Designing a minibinder against a Rhipicephalus tick transposon protein

The target is a tick transposon protein from Rhipicephalus, or possibly one domain of it.

Target sequence: MYYPPPHKPLNREDAVAWRQLQNNSFSCLYILHLFHPAQYPSYCLYCGANPTVYHCTWECPQPQGYRPIPSPSHSSWETALTSSEPQEQRRLIQRARGVARPNGALN

Starting binder sequence: SLEAAIRESRRILRRLPPTSEAYSLMRAFIRASEEFRRVTKYGTEAERERVGDRAVDIFFRYQNALANQ

Backbone model:
Amino acid sequence: MYYPPPHKPLNREDAVAWRQLQNNSFSCLYILHLFHPAQYPSYCLYCGANPTVYHCTWECPQPQGYRPIPSPSHSSWETALTSSEPQEQRRLIQRARGVARPNGALN
Amino acid sequence: SLEAAIRESRRILRRLPPTSEAYSLMRAFIRASEEFRRVTKYGTEAERERVGDRAVDIFFRYQNALANQ
Repeated sequence: MYYPPPHKPLNREDAVAWRQLQNNSFSCLYILHLFHPAQYPSYCLYCGANPTVYHCTWECPQPQGYRPIPSPSHSSWETALTSSEPQEQRRLIQRARGVARPNGALN
Repeated sequence: SLEAAIRESRRILRRLPPTSEAYSLMRAFIRASEEFRRVTKYGTEAERERVGDRAVDIFFRYQNALANQ
């Protein structure tokens, strides 16, 4: 999968977050649970499914404070991550942070 | 699962510039994850906690390094 670099208008924190999403490296409950299973649950706090970045950000049918993505798939997730439009990039970054923060997964 | 995370990490590593800090940190993360697997099976709880803390720290450093790619 080819990902273009972040658009230049993104601030530094947003550019980092965009790269983390593209590389499946955004901080999330999944990574924390792998290494600290007694402290972090193995499930999405909203719907109980596997709490990957993809699941929590895109797939989850019950995202608190965000509209569910219609017909979510890995394909549509990958397409969204190819966006070169800074408004689209910011929206997805904001969504990813918003779903990660209540789980304690955002540092 | 830890095995899936290691497999994905190796996939990510192949796409990183080998001279980058992100590459070095991802490689270190893979090694720490493999050590975590080993000490979970054969080590003490203290060893497991220490290696787990180190793996998470390396992953966060890797995340920060990605912006300088």

All structures and binding outcomes described here are computed predictions, and none has been measured.

1. The binder substitutions R48E/F59Y make predicted binding weaker. Both lie in helix 3, where one reverses a charge and the other adds a hydroxyl to an aromatic ring. Neither this variant nor the starting design can be placed reliably on the target, so contacts cannot explain the difference. The starting design is kept.

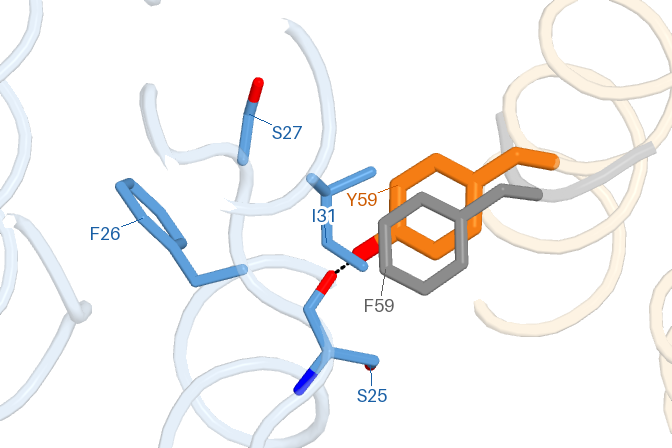
Close-up of F59Y, with the old side chain in gray, the new one in orange, and target residues S25, F26, S27 and I31 in blue. Here and below, any dashes link polar atoms that lie close in one sampled model; the discussion ignores those that don't recur across predictions.

2. For Q69L, the prediction is greatly improved binding relative to the starting design. The binder now takes a defined position, with the backbone of its last residue hydrogen bonding to target R19. Glutamine has the same backbone, so leucine's benefit may be indirect, perhaps in settling the end of helix 3. Q69L is carried forward.

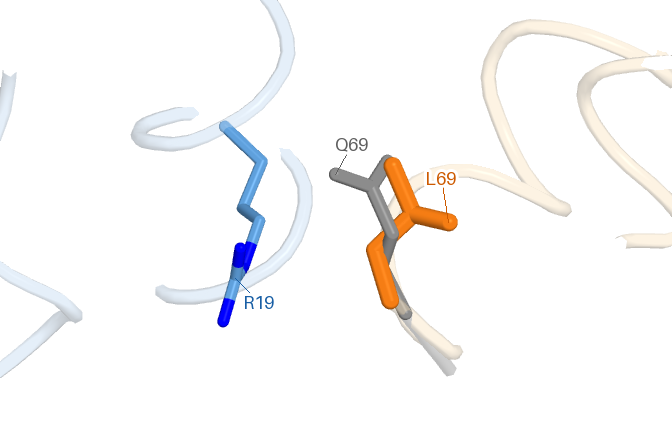
Q69L beside target R19.

3. Once E8F/N68I is introduced, the modelled interaction is severely undermined. In helix 1, E8 hydrogen bonds to target N24, whereas phenylalanine can only rest against it. In helix 3, N68 grazes target R12, while isoleucine finds no stable partner. Binder Q63 gains contact with target S25, but losing polar side chains plausibly costs more. Neither substitution is kept.

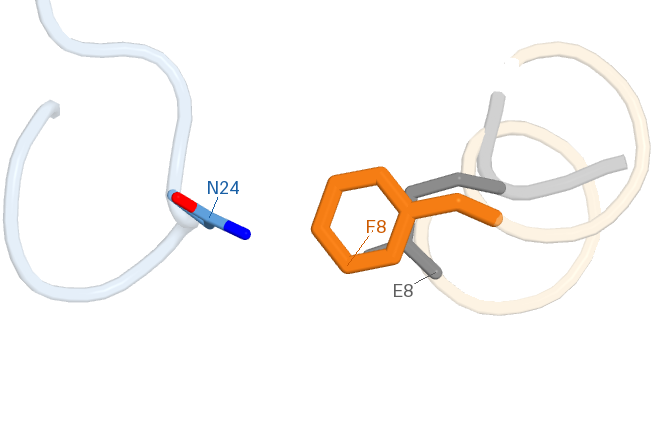
E8F beside target N24.

4. In silico, the L66E variant's affinity falls far below that of the best design so far. L66, in helix 3, lies against target R19, Q20 and N23, and with glutamate the binder has no reliable placement. Although these neighbors are polar, leucine probably covers the hydrocarbon parts of their side chains, where burying a charge would be costly. L66 stays.

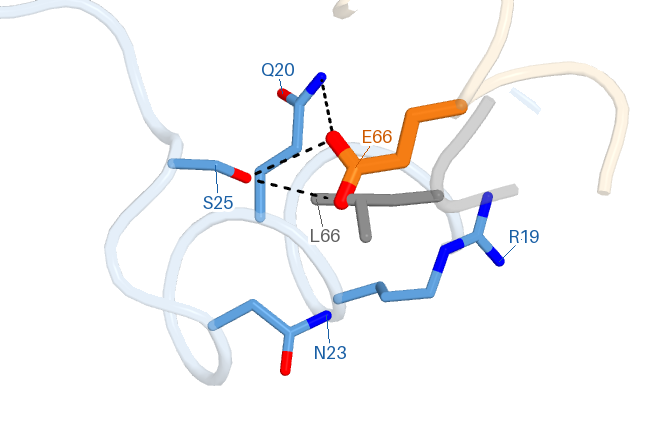
L66E with target R19, Q20, N23 and S25.

5. I12Q/Y62H makes computed binding weaker. In helix 1, Q12 sits more closely against target N23 and N24 than isoleucine does. In helix 3, H62 retains a hydrogen bond to target S25 but loses tyrosine's packing there. Binder R15 also gains contact with target Y3, including a hydrogen bond, and binder Q63 with target S25. The lost packing may outweigh these additions, and the pair is dropped.

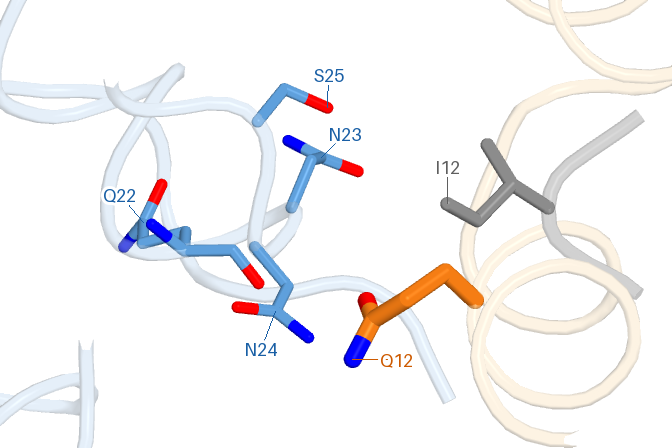
I12Q with target Q22, N23, N24 and S25.

6. For F36L/L66E, the prediction is greatly weakened binding. Beforehand, F36 in helix 2 contacts target F35, and binder L66 contacts target R19, Q20 and N23. Afterward, no dependable arrangement remains. L66E has this effect alone, so the variant says little about F36L. Both are discarded.

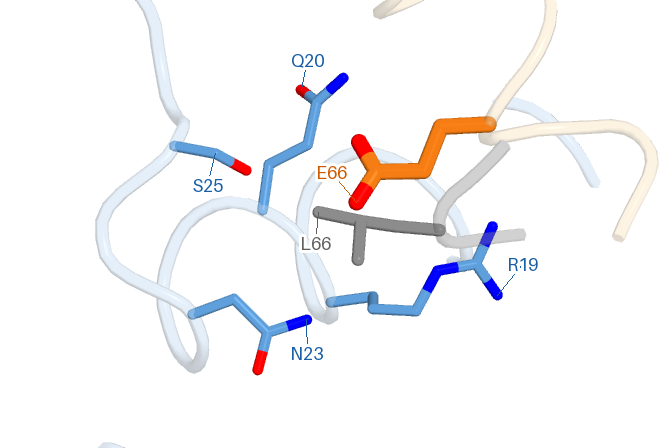
L66E among target R19, Q20, N23 and S25.

7. Once A5L/V56I is introduced, the modelled interaction is greatly strengthened. In helix 1, A5 only brushes target Y30, I31 and L34, while leucine rests firmly against target L34 and F35. In helix 3, I56 keeps valine's contact with target F35 and also reaches L32. The larger side chains probably fill space around this hydrophobic patch, though their contributions cannot be separated. Both join Q69L in the best design so far.

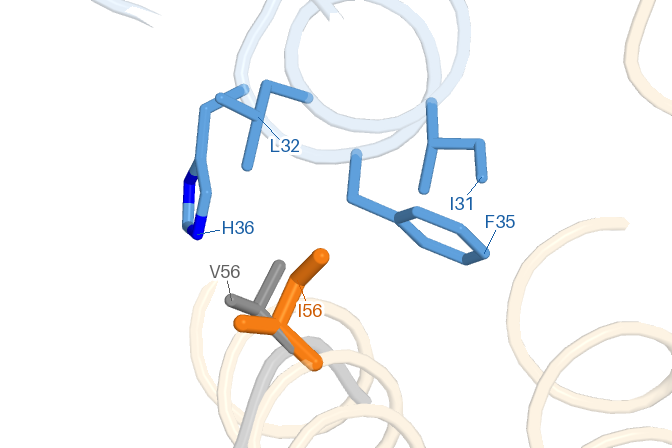
V56I with target I31, L32, F35 and H36.

8. In silico, the S1Y variant's affinity declines sharply. The binder's first residue keeps its backbone hydrogen bond to target Y30, and the new ring adds packing against target Y30 and L34. These contacts do not explain the loss, a reminder that added contact need not help. S1 stays.

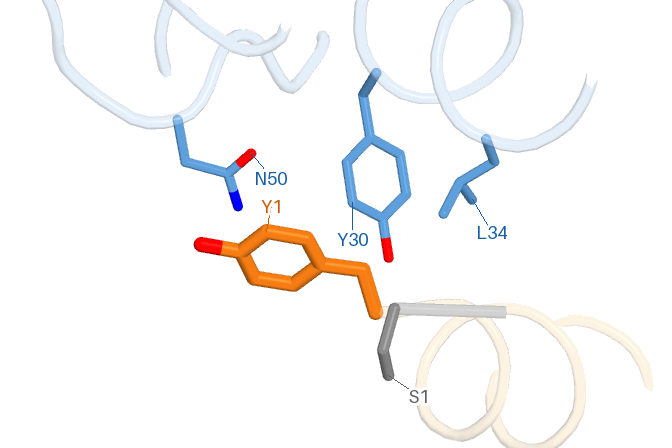
S1Y with target Y30, L34 and N50.

9. F60L makes predicted binding much weaker. In helix 3, F60 only skims target S27, while leucine contacts target L106. The interface offers no clear cause, although the ring may help support the binder's own structure. F60 is retained.

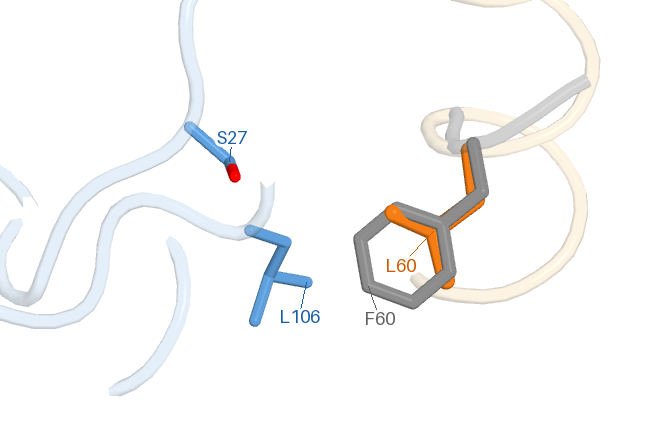
F60L with target S27 and L106.

10. For L2M/E8V, the prediction is a large loss relative to the best design so far. Both positions are in helix 1. M2 keeps leucine's contact with target F35 and adds L34, but V8 cannot form glutamate's hydrogen bond to target N24 and hardly reaches it. As in variant 3, that bond is a likely factor, though E8 is not changed alone. The pair is dropped.

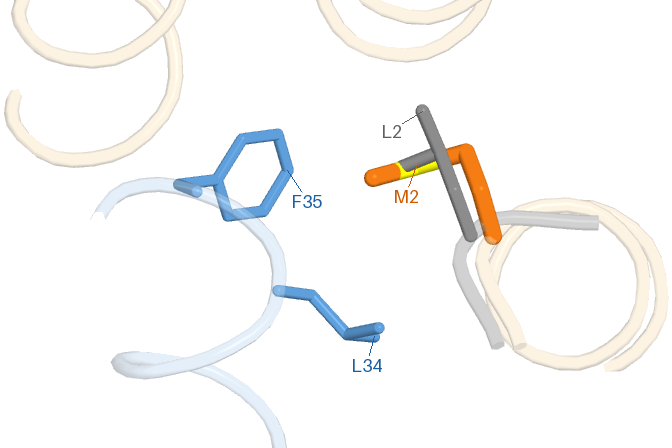
L2M with target L34 and F35.

11. Once A67F is made, the modelled interaction is severely undermined. Near the end of helix 3, alanine sits against target V16, and phenylalanine touches both V16 and R12 of the target. One possible reading is that a bulky ring keeps the helix from seating closely. A67F is not kept.

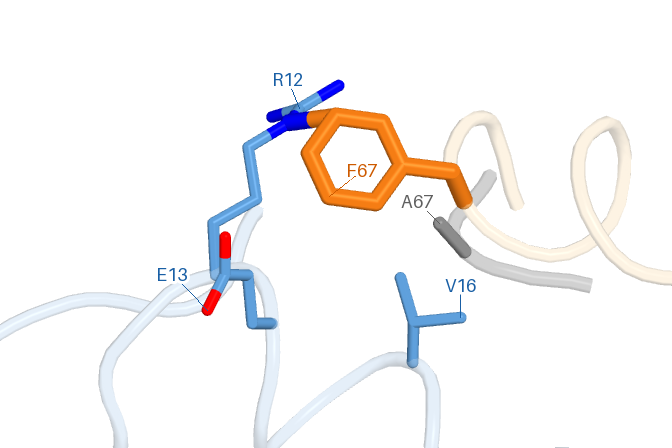
A67F with target R12, E13 and V16.

12. In silico, the F59H/L69W variant's affinity drops steeply. F59 in helix 3 spans target S25 and I31, whereas the smaller, more polar histidine contacts only I31. At the binder's end, tryptophan lies against target R19, which L69 only grazes in the best design so far. Reduced packing at position 59 is a plausible cause, but the tryptophan could also contribute. Both are discarded.

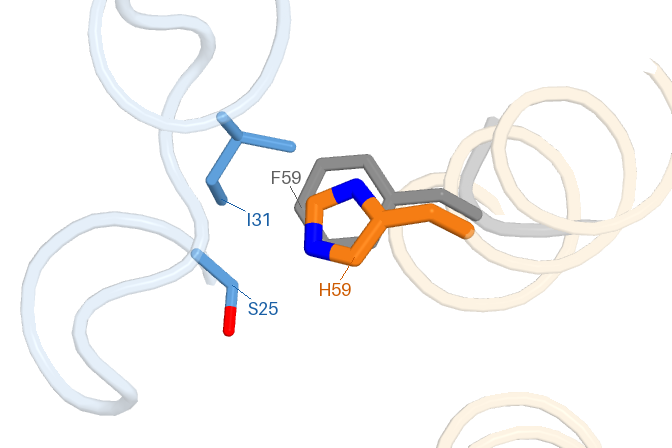
F59H with target S25 and I31.

13. S33M/L69Q makes computed binding much weaker. S33 in helix 2 fits against target F35, and binder L69 lightly touches target R19, but the variant has no reliable placement. Restoring glutamine undoes the favorable substitution of variant 2, which may be explanation enough. Methionine could also crowd target F35. Neither is carried forward.

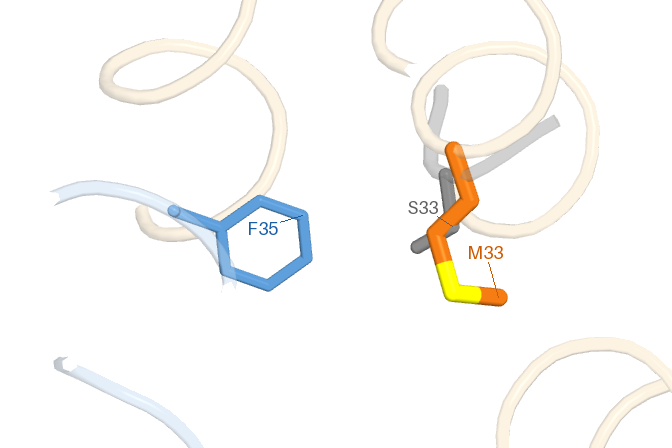
S33M beside target F35.

14. For S1L/F29V, the prediction is greatly weakened binding. L1 preserves the backbone hydrogen bond to target Y30 and adds packing there. In helix 2, shortening F29 to valine removes its contact with target F35, while binder I56 gains contact with target H36. Losing the ring may matter, but variant 8 shows that position 1 is sensitive too. The pair is dropped.

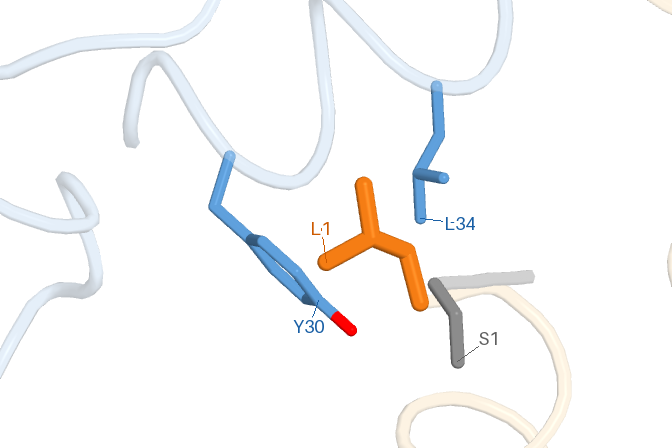
S1L with target Y30 and L34.

15. Once F36M/G52M is introduced, the modelled interaction is severely undermined. F36 in helix 2 lies against target L34 and F35, and G52 in helix 3 just reaches target F35 and H36. With methionine at both, the binder's position becomes uncertain. Removing a ring and adding bulk at a glycine may reshape the pocket that receives target F35. Neither is kept.

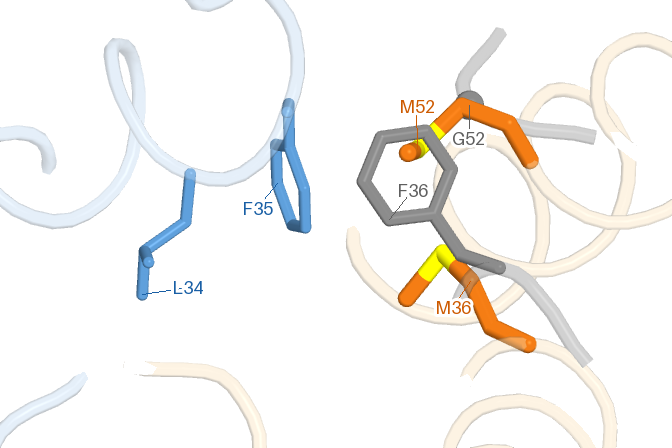
G52M and F36M with target L34 and F35.

16. In silico, the F36V/D53L variant's affinity declines sharply. V36 still touches target F35 but loses L34. In helix 3, L53 still lies against target H36 but lacks aspartate's hydrogen bond to it. Binder R48 gains hydrogen bonds to the backbone of target L34 and F35, apparently without making up for these losses. Both substitutions are discarded.

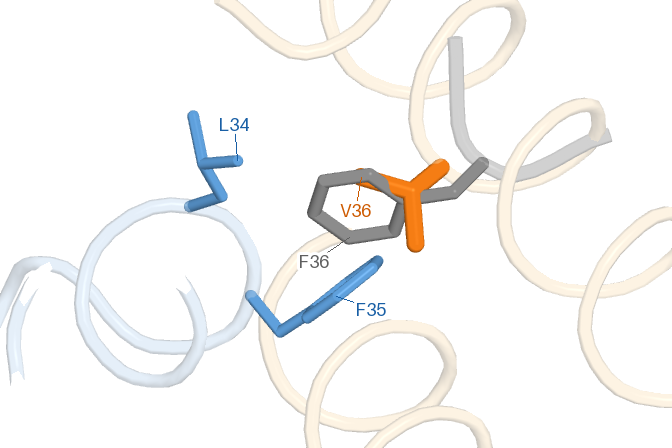
F36V with target L34 and F35.

17. A4D/Q63N makes predicted binding much weaker. In helix 1, D4 loses alanine's faint contact with target Y30. In helix 3, Q63 rests on target Q20, bonds to it through its own backbone, and hydrogen bonds to target S27 and the S25 backbone. The shorter asparagine still touches Q20 and engages S25 more closely, but loses the bonds to Q20 and S27. Binder E8 and Y62 also lose their bonds to target N24 and S25, and binder L66 leaves target Q20, suggesting a wider shift. The pair is dropped.

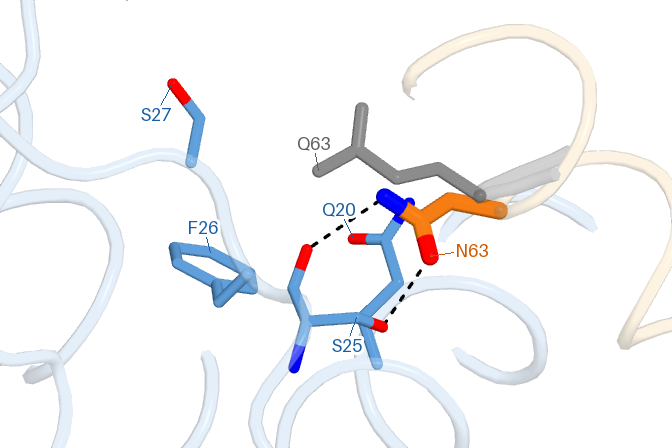
Q63N with target Q20, S25, F26 and S27.

18. For A55V/A67G, the prediction is improved binding relative to the best design so far. Both sit in helix 3. V55 contacts target F35, as alanine does, but offers more hydrophobic surface. G67 trades contact with target V16 for a backbone hydrogen bond to target R12, and binder N68 now bonds to R12 too. Glycine may allow a closer approach, consistent with variant 11, though either substitution could supply the gain. Both are kept.

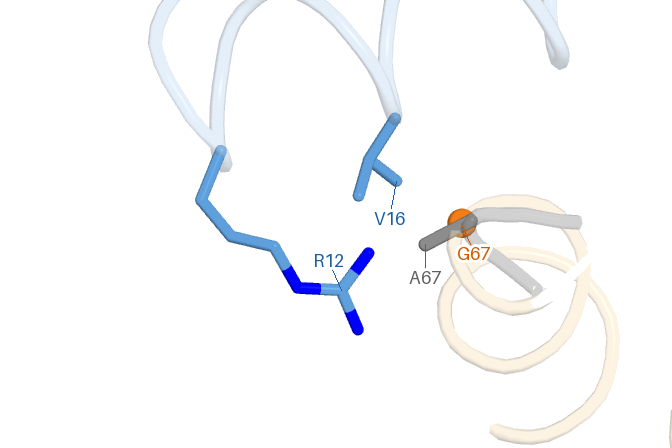
A67G with target R12 and V16.

The best design overall is variant 18, which carries A5L/A55V/V56I/A67G/Q69L. It has a confidently modelled interface and is predicted to bind far better than the starting design.

Final binder sequence: SLEALIRESRRILRRLPPTSEAYSLMRAFIRASEEFRRVTKYGTEAERERVGDRVIDIFFRYQNALGNL

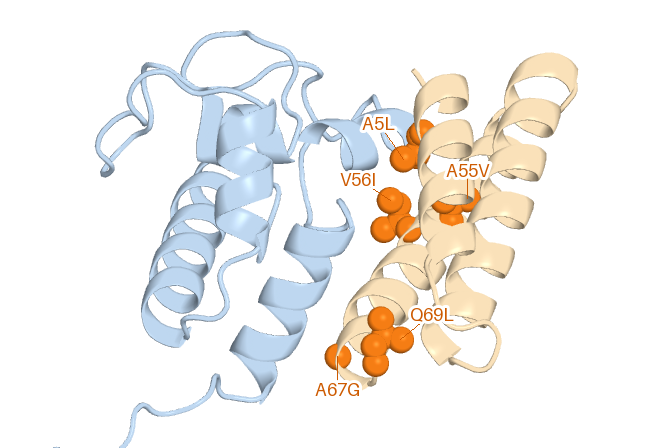
The final complex, with the target in pale blue, the binder in pale orange, and side chains that differ from the start as orange spheres.

The predictions favor a binder that encloses target F35 and covers the neighboring I31 and L34. All three binder helices contribute, with aliphatic side chains at L2, L5, V55 and I56, aromatic rings at F29, F36 and F59, and small residues at S33 and G52. Modest hydrophobic enlargement at positions 5, 55 and 56 accompanies predicted gains, although the evidence across this patch comes from paired substitutions.

Around the patch, the predictions favor polar side chains that can reach their hydrogen bond partners: binder E8 to target N24, D53 to target H36, Y62 to target S25, Q63 to target S25 and S27, and N68 to target R12. Toward the binder's C terminus, they favor leucine at 66 against target R19, Q20 and N23, a very small residue at 67, and leucine at 69.

The clearest things to avoid are a negative charge at binder position 66 and a bulky ring at 67. Variants that remove the interface's aromatic rings or disturb its hydrogen bonds are also predicted to bind less well. Binder S1 and F60 are best retained, even though their contacts do not reveal why.